User: A tryptophan lies among tyrosines and a phenylalanine at a site on Activator of Hsp90 ATPase homolog 1-like protein, from the Chryseobacterium group. How does this nanobody meet it?

Target: METIKIDITILAPASKVWELYTQSAHIAKWNVVDNRWKCGASNVDFREGGEFKNTMSLKDGSYSFDYAGTFESIVPGQKIIYRTKDGRTVVVDFETIDPTTTRISQDIEPDKLNSFESQRQEYYNILNNFHKYVENH

Starting nanobody: QVQLVESGGGLVQAGGSLRLSCAASGISISYYDMAWYRQDPGKQRALVARISTDGSTIYDDSVKGRFTISRDNAKNTVHLQMNSLKPEDTAVYYCNAIRGIPIEEYWGQGTQVTVSS

Model: Numbering runs sequentially along each chain. The binder's CDR3 loop rests I98 and I103 against that tryptophan, target W37, while CDR2 meets target S62 and Y63. All structures and binding outcomes here are computational estimates, and none has been measured.

User: What does I103A do in CDR3?

Model: It makes a poorer predicted binder. I103 lies against target V33, W37 and F65, and alanine is probably too short to reach them, though its placement is uncertain.

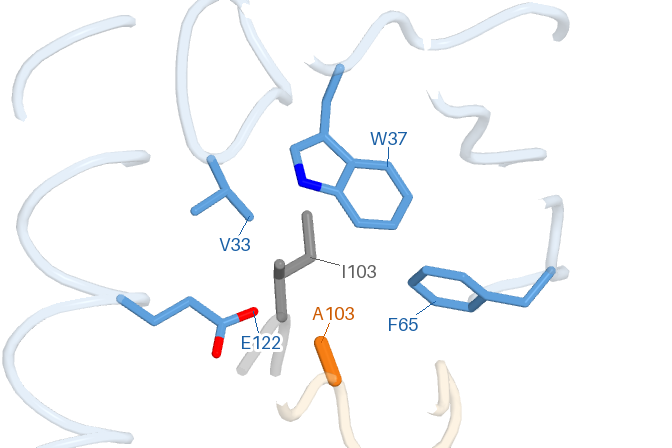
I103A beside target V33, W37 and F65, with the old side chain gray, the new one orange and target residues blue. Only one of the repeated predictions is pictured each time, with dashes for its possible hydrogen bonds; the text follows the consensus of the predictions, so the two can differ.

User: And I98S, in the same loop?

Model: The modelled interface deteriorates sharply. I98 touches target W37 and Y63, whereas the variant has no reliable pose. A small polar serine likely leaves those rings poorly covered.

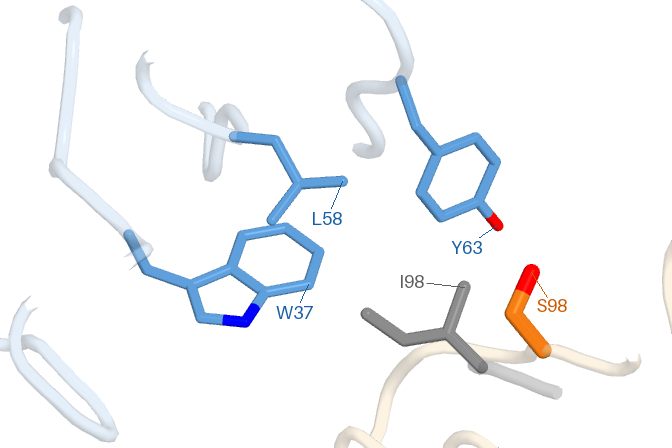
I98S with target W37, L58 and Y63.

User: What about R50Y+I98Y+P102F?

Model: It underperforms badly in silico. Binder R50 hydrogen-bonds to target S62, I98 meets W37 and Y63, and P102 touches Q119. The new rings may crowd the site, but their positions are unclear and no single edit can be blamed.

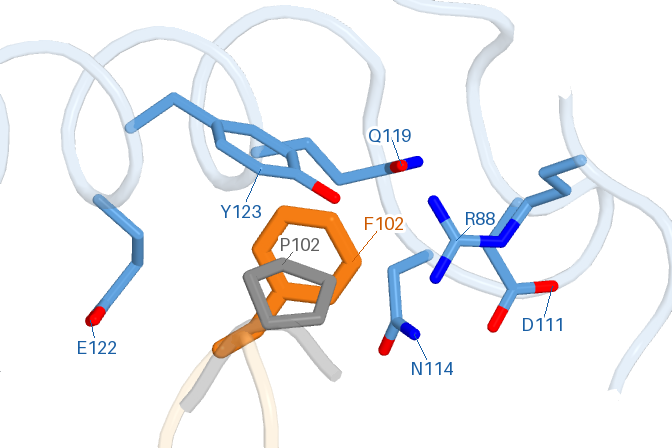
P102F with target Q119, E122 and Y123.

User: How does R50D fare, alone in CDR2?

Model: It is a far poorer predicted binder, with no dependable pose. The arginine hydrogen-bonds to both the backbone and side chain of target S62 and leans on Y63. Aspartate, shorter and oppositely charged, probably cannot do the same.

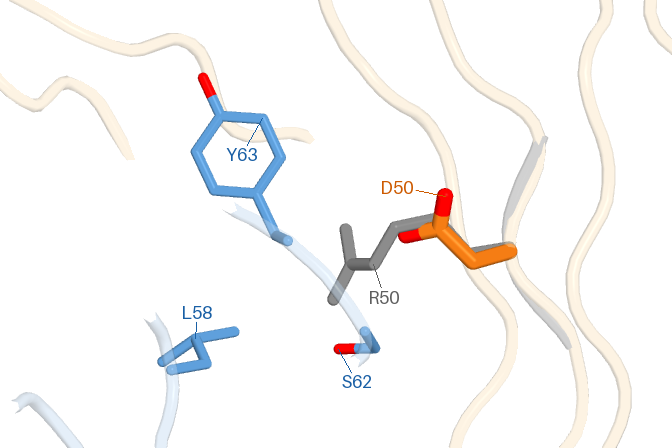
R50D laid onto the earlier pose, with target L58, S62 and Y63.

User: What comes of Y31M+I98T+P102F?

Model: The modelled interface deteriorates greatly. Y31, in CDR1, originally touches target L113, while I98 covers W37 and Y63 and P102 meets Q119. The new contacts are uncertain, though threonine at 98 may share serine's shortcoming.

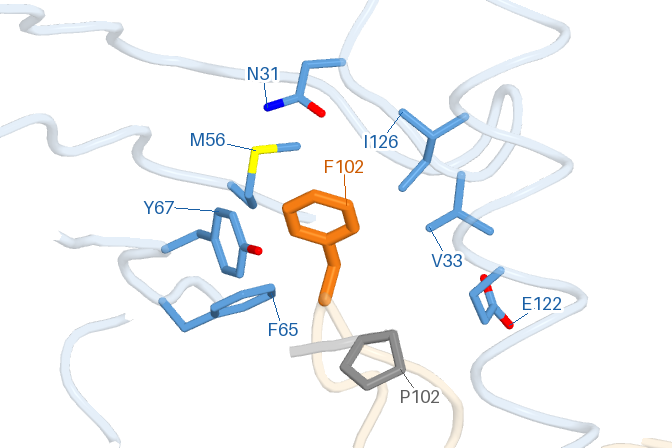
P102F with target V33, F65 and Y67.

User: What if the edit is I103V?

Model: Predicted binding is about unchanged, so the starting design remains the running best. Valine keeps isoleucine's contacts with target V33, W37 and F65, suggesting that one methyl group is dispensable.

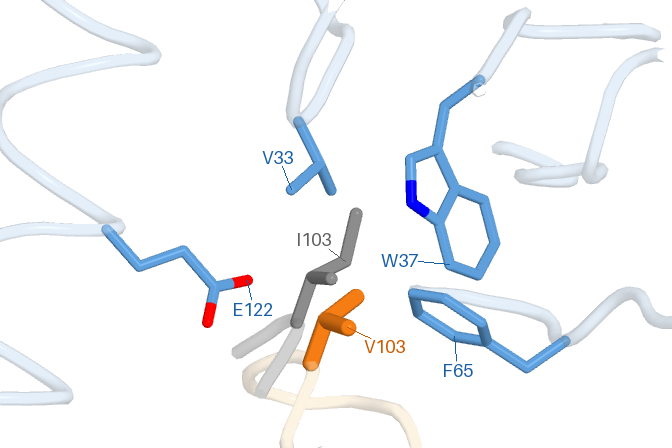
I103V with target V33, W37 and F65.

User: And R99L+G100R+Y106R, all in CDR3?

Model: This trial underperforms heavily in silico. Beforehand, binder R99 forms a salt bridge with target D111 and touches L113, the G100 backbone hydrogen-bonds to Y63, and Y106 grazes N114. The variant cannot be placed reliably. Arginine may not fit where glycine sits, but that edit is not isolated.

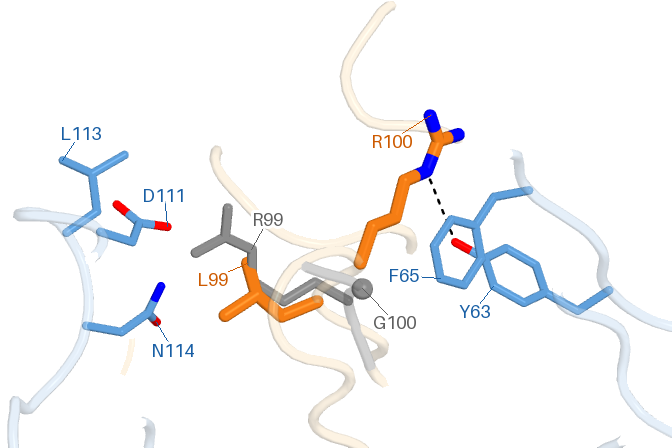
R99L and G100R with target Y63, D111 and L113.

User: How about Y31D+R50K+R99Y?

Model: The result is a much poorer predicted binder. The edits replace side chains that meet target L113, S62, Y63 and D111, and no trustworthy pose emerges. Keeping a positive charge at binder position 50 is not enough in this combination.

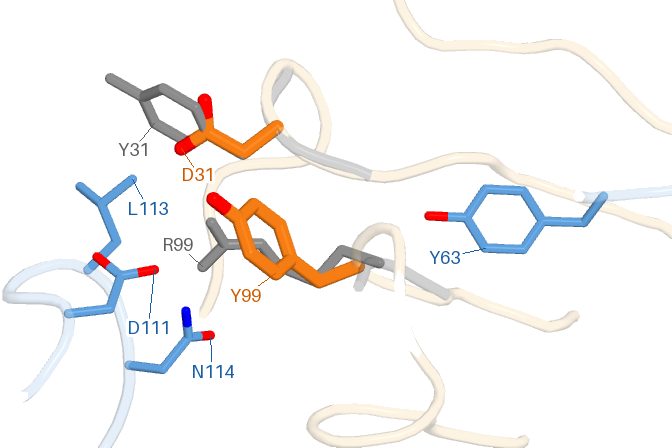
R99Y and Y31D laid onto the earlier pose, with target D111, L113 and N114.

User: What does I101P do in CDR3?

Model: The modelled interface improves, making this the running best. Proline keeps isoleucine's contact with target F65 and adds Y67, while binder Y37 gains a hydrogen bond to target D60. Proline's ring sits well against aromatic side chains and may also steady the loop.

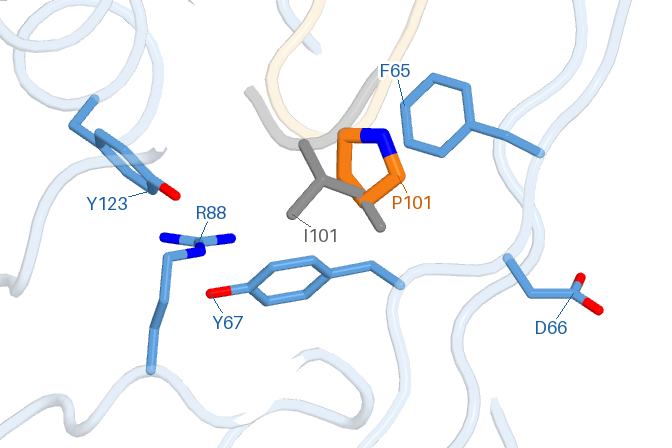
I101P with target F65, D66 and Y67.

User: On that design, what does R99F do?

Model: It performs about the same in silico and is not carried forward. In the running best, R99 touches target L113 and hydrogen-bonds to N114, whereas phenylalanine only brushes Y63. The contacts do not explain why that loss costs so little.

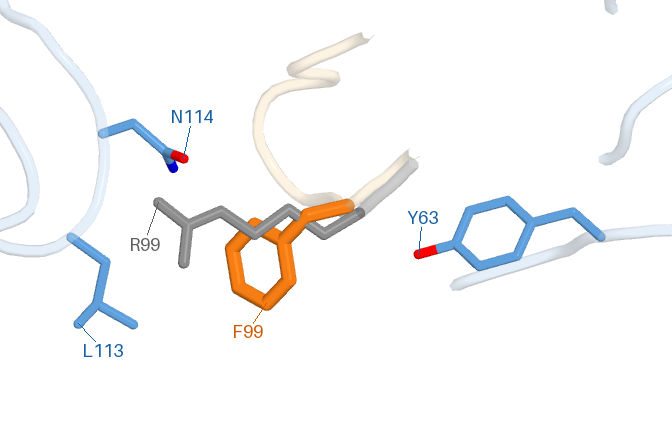
R99F with target Y63, L113 and N114.

User: And I103N?

Model: It is a better predicted binder and joins I101P in the running best. Asparagine still meets target V33, W37 and F65, and rests against E122 where isoleucine makes a backbone hydrogen bond. The bond from binder Y37 to target D60 also disappears. Since isoleucine, valine and asparagine all serve better than alanine, size may matter here, but the contacts do not clearly explain the gain.

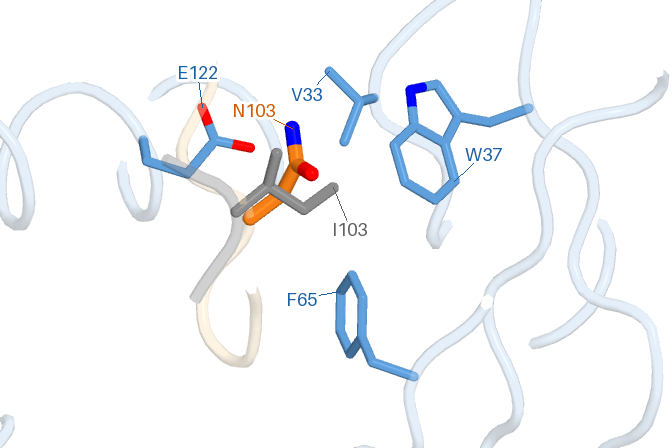
I103N with target V33, W37, F65 and E122.

User: What happens with I58S+P101Q+Y106A?

Model: The modelled interface deteriorates severely. I58, in CDR2, touches target S62, P101 lies against F65 and Y67, and Y106 skims S118. Losing the proline's packing and rigidity is one possible cause, but the edits come together and the new pose is unreliable.

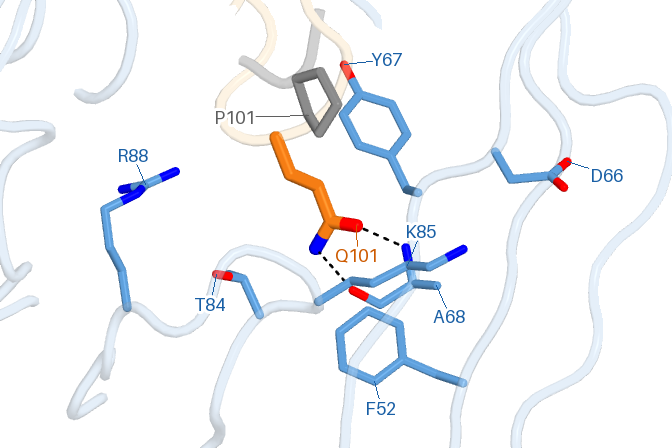
P101Q with target D66, Y67 and R88.

User: What about I98M+R99F+E104L?

Model: It outperforms the running best by a wide margin in silico, and all three edits carry forward. Flexible M98 keeps target W37 and Y63 and also reaches L58. F99 gives up arginine's salt bridge to target D111 and hydrogen bond to N114, lying against L113 and N114. L104 trades glutamate's hydrogen bond to target N114 for broader packing across N114, S118 and E122.

Elsewhere, binder Y32 gains a hydrogen bond to target N114, binder R50 bonds to the S62 backbone, and binder P102 meets E122. Wider nonpolar packing may explain the gain, but no edit earns sole credit, and R99F alone is neutral on the earlier design.

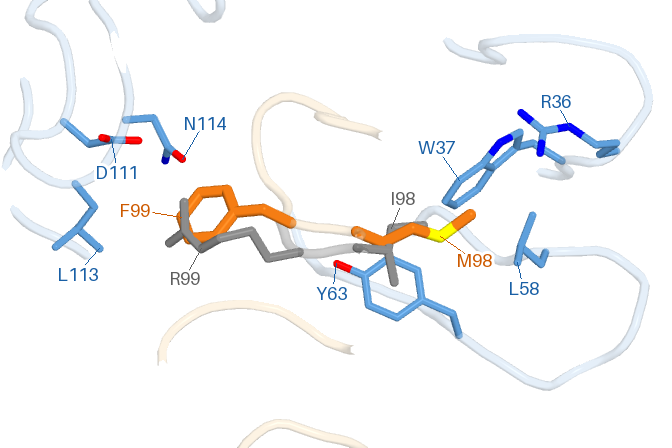
R99F and I98M with target W37, L58, Y63, L113 and N114.

User: From there, what does F99S do?

Model: It gives a poorer predicted binder. Phenylalanine rests on target L113 and N114, while serine only grazes Y63 and N114. Both arginine and phenylalanine serve here, so a large side chain seems useful.

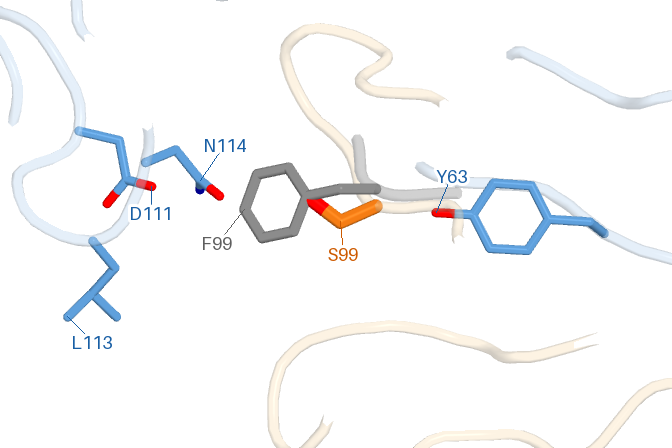
F99S with target Y63, L113 and N114.

User: How does Y32N+P101Y+Y106L fare?

Model: In silico, it underperforms by a long way. It removes the tyrosines that hydrogen-bond to target N114 and S118, along with the proline against F65 and Y67. Any of these losses could matter, and the replacement contacts are uncertain.

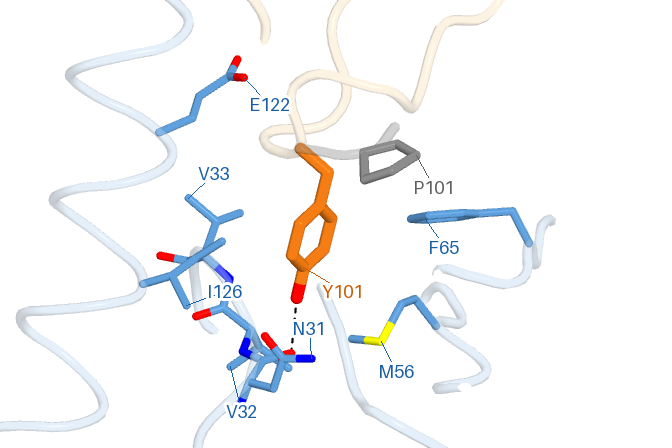
P101Y with target V33, F65 and E122.

User: And R50Y+I58F+L104F?

Model: The modelled interface deteriorates steeply, leaving no credible pose. Binder R50 and I58 meet target S62, and L104 spans N114, S118 and E122. The rings may be too bulky, and tyrosine probably cannot reproduce arginine's hydrogen bonds.

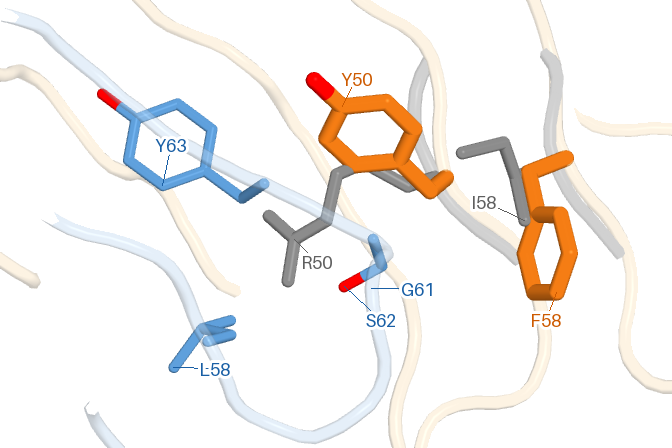
R50Y and I58F laid onto the earlier pose, with target G61, S62 and Y63.

User: Which design is best overall, and what does this target want?

Model: The design carrying I98M+R99F+I101P+I103N+E104L leads, and is a far better predicted binder than the start.

Final nanobody: QVQLVESGGGLVQAGGSLRLSCAASGISISYYDMAWYRQDPGKQRALVARISTDGSTIYDDSVKGRFTISRDNAKNTVHLQMNSLKPEDTAVYYCNAMFGPPNLEYWGQGTQVTVSS

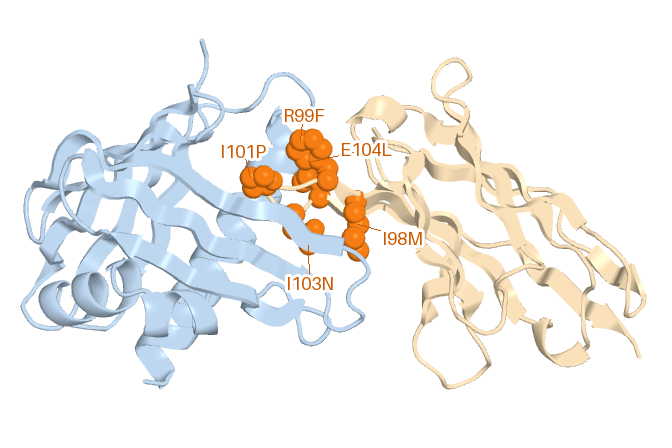
The whole final complex, with the target pale blue, the binder pale orange and side chains that differ from the start as orange spheres.

The predictions favor a CDR3 that covers the target's aromatic patch: a flexible hydrophobic residue at 98 against W37, L58 and Y63, proline at 101 against F65 and Y67, and a medium-sized residue at 103, preferably asparagine, against V33, W37 and F65. They also favor a large side chain at 99 beside target L113 and N114 and, at least in combination, leucine at 104.

Around this core, the best model keeps polar links from binder R50 to target S62, the G100 backbone to Y63, E105 to R36, Y32 to N114 and Y106 to S118, though of these only R50 is edited alone. The predictions argue against serine at 98 or 99, alanine at 103 and aspartate at 50. Every combination that replaces R50, G100, P101 or P102 also fares far worse in silico, so keeping those residues is the cautious choice.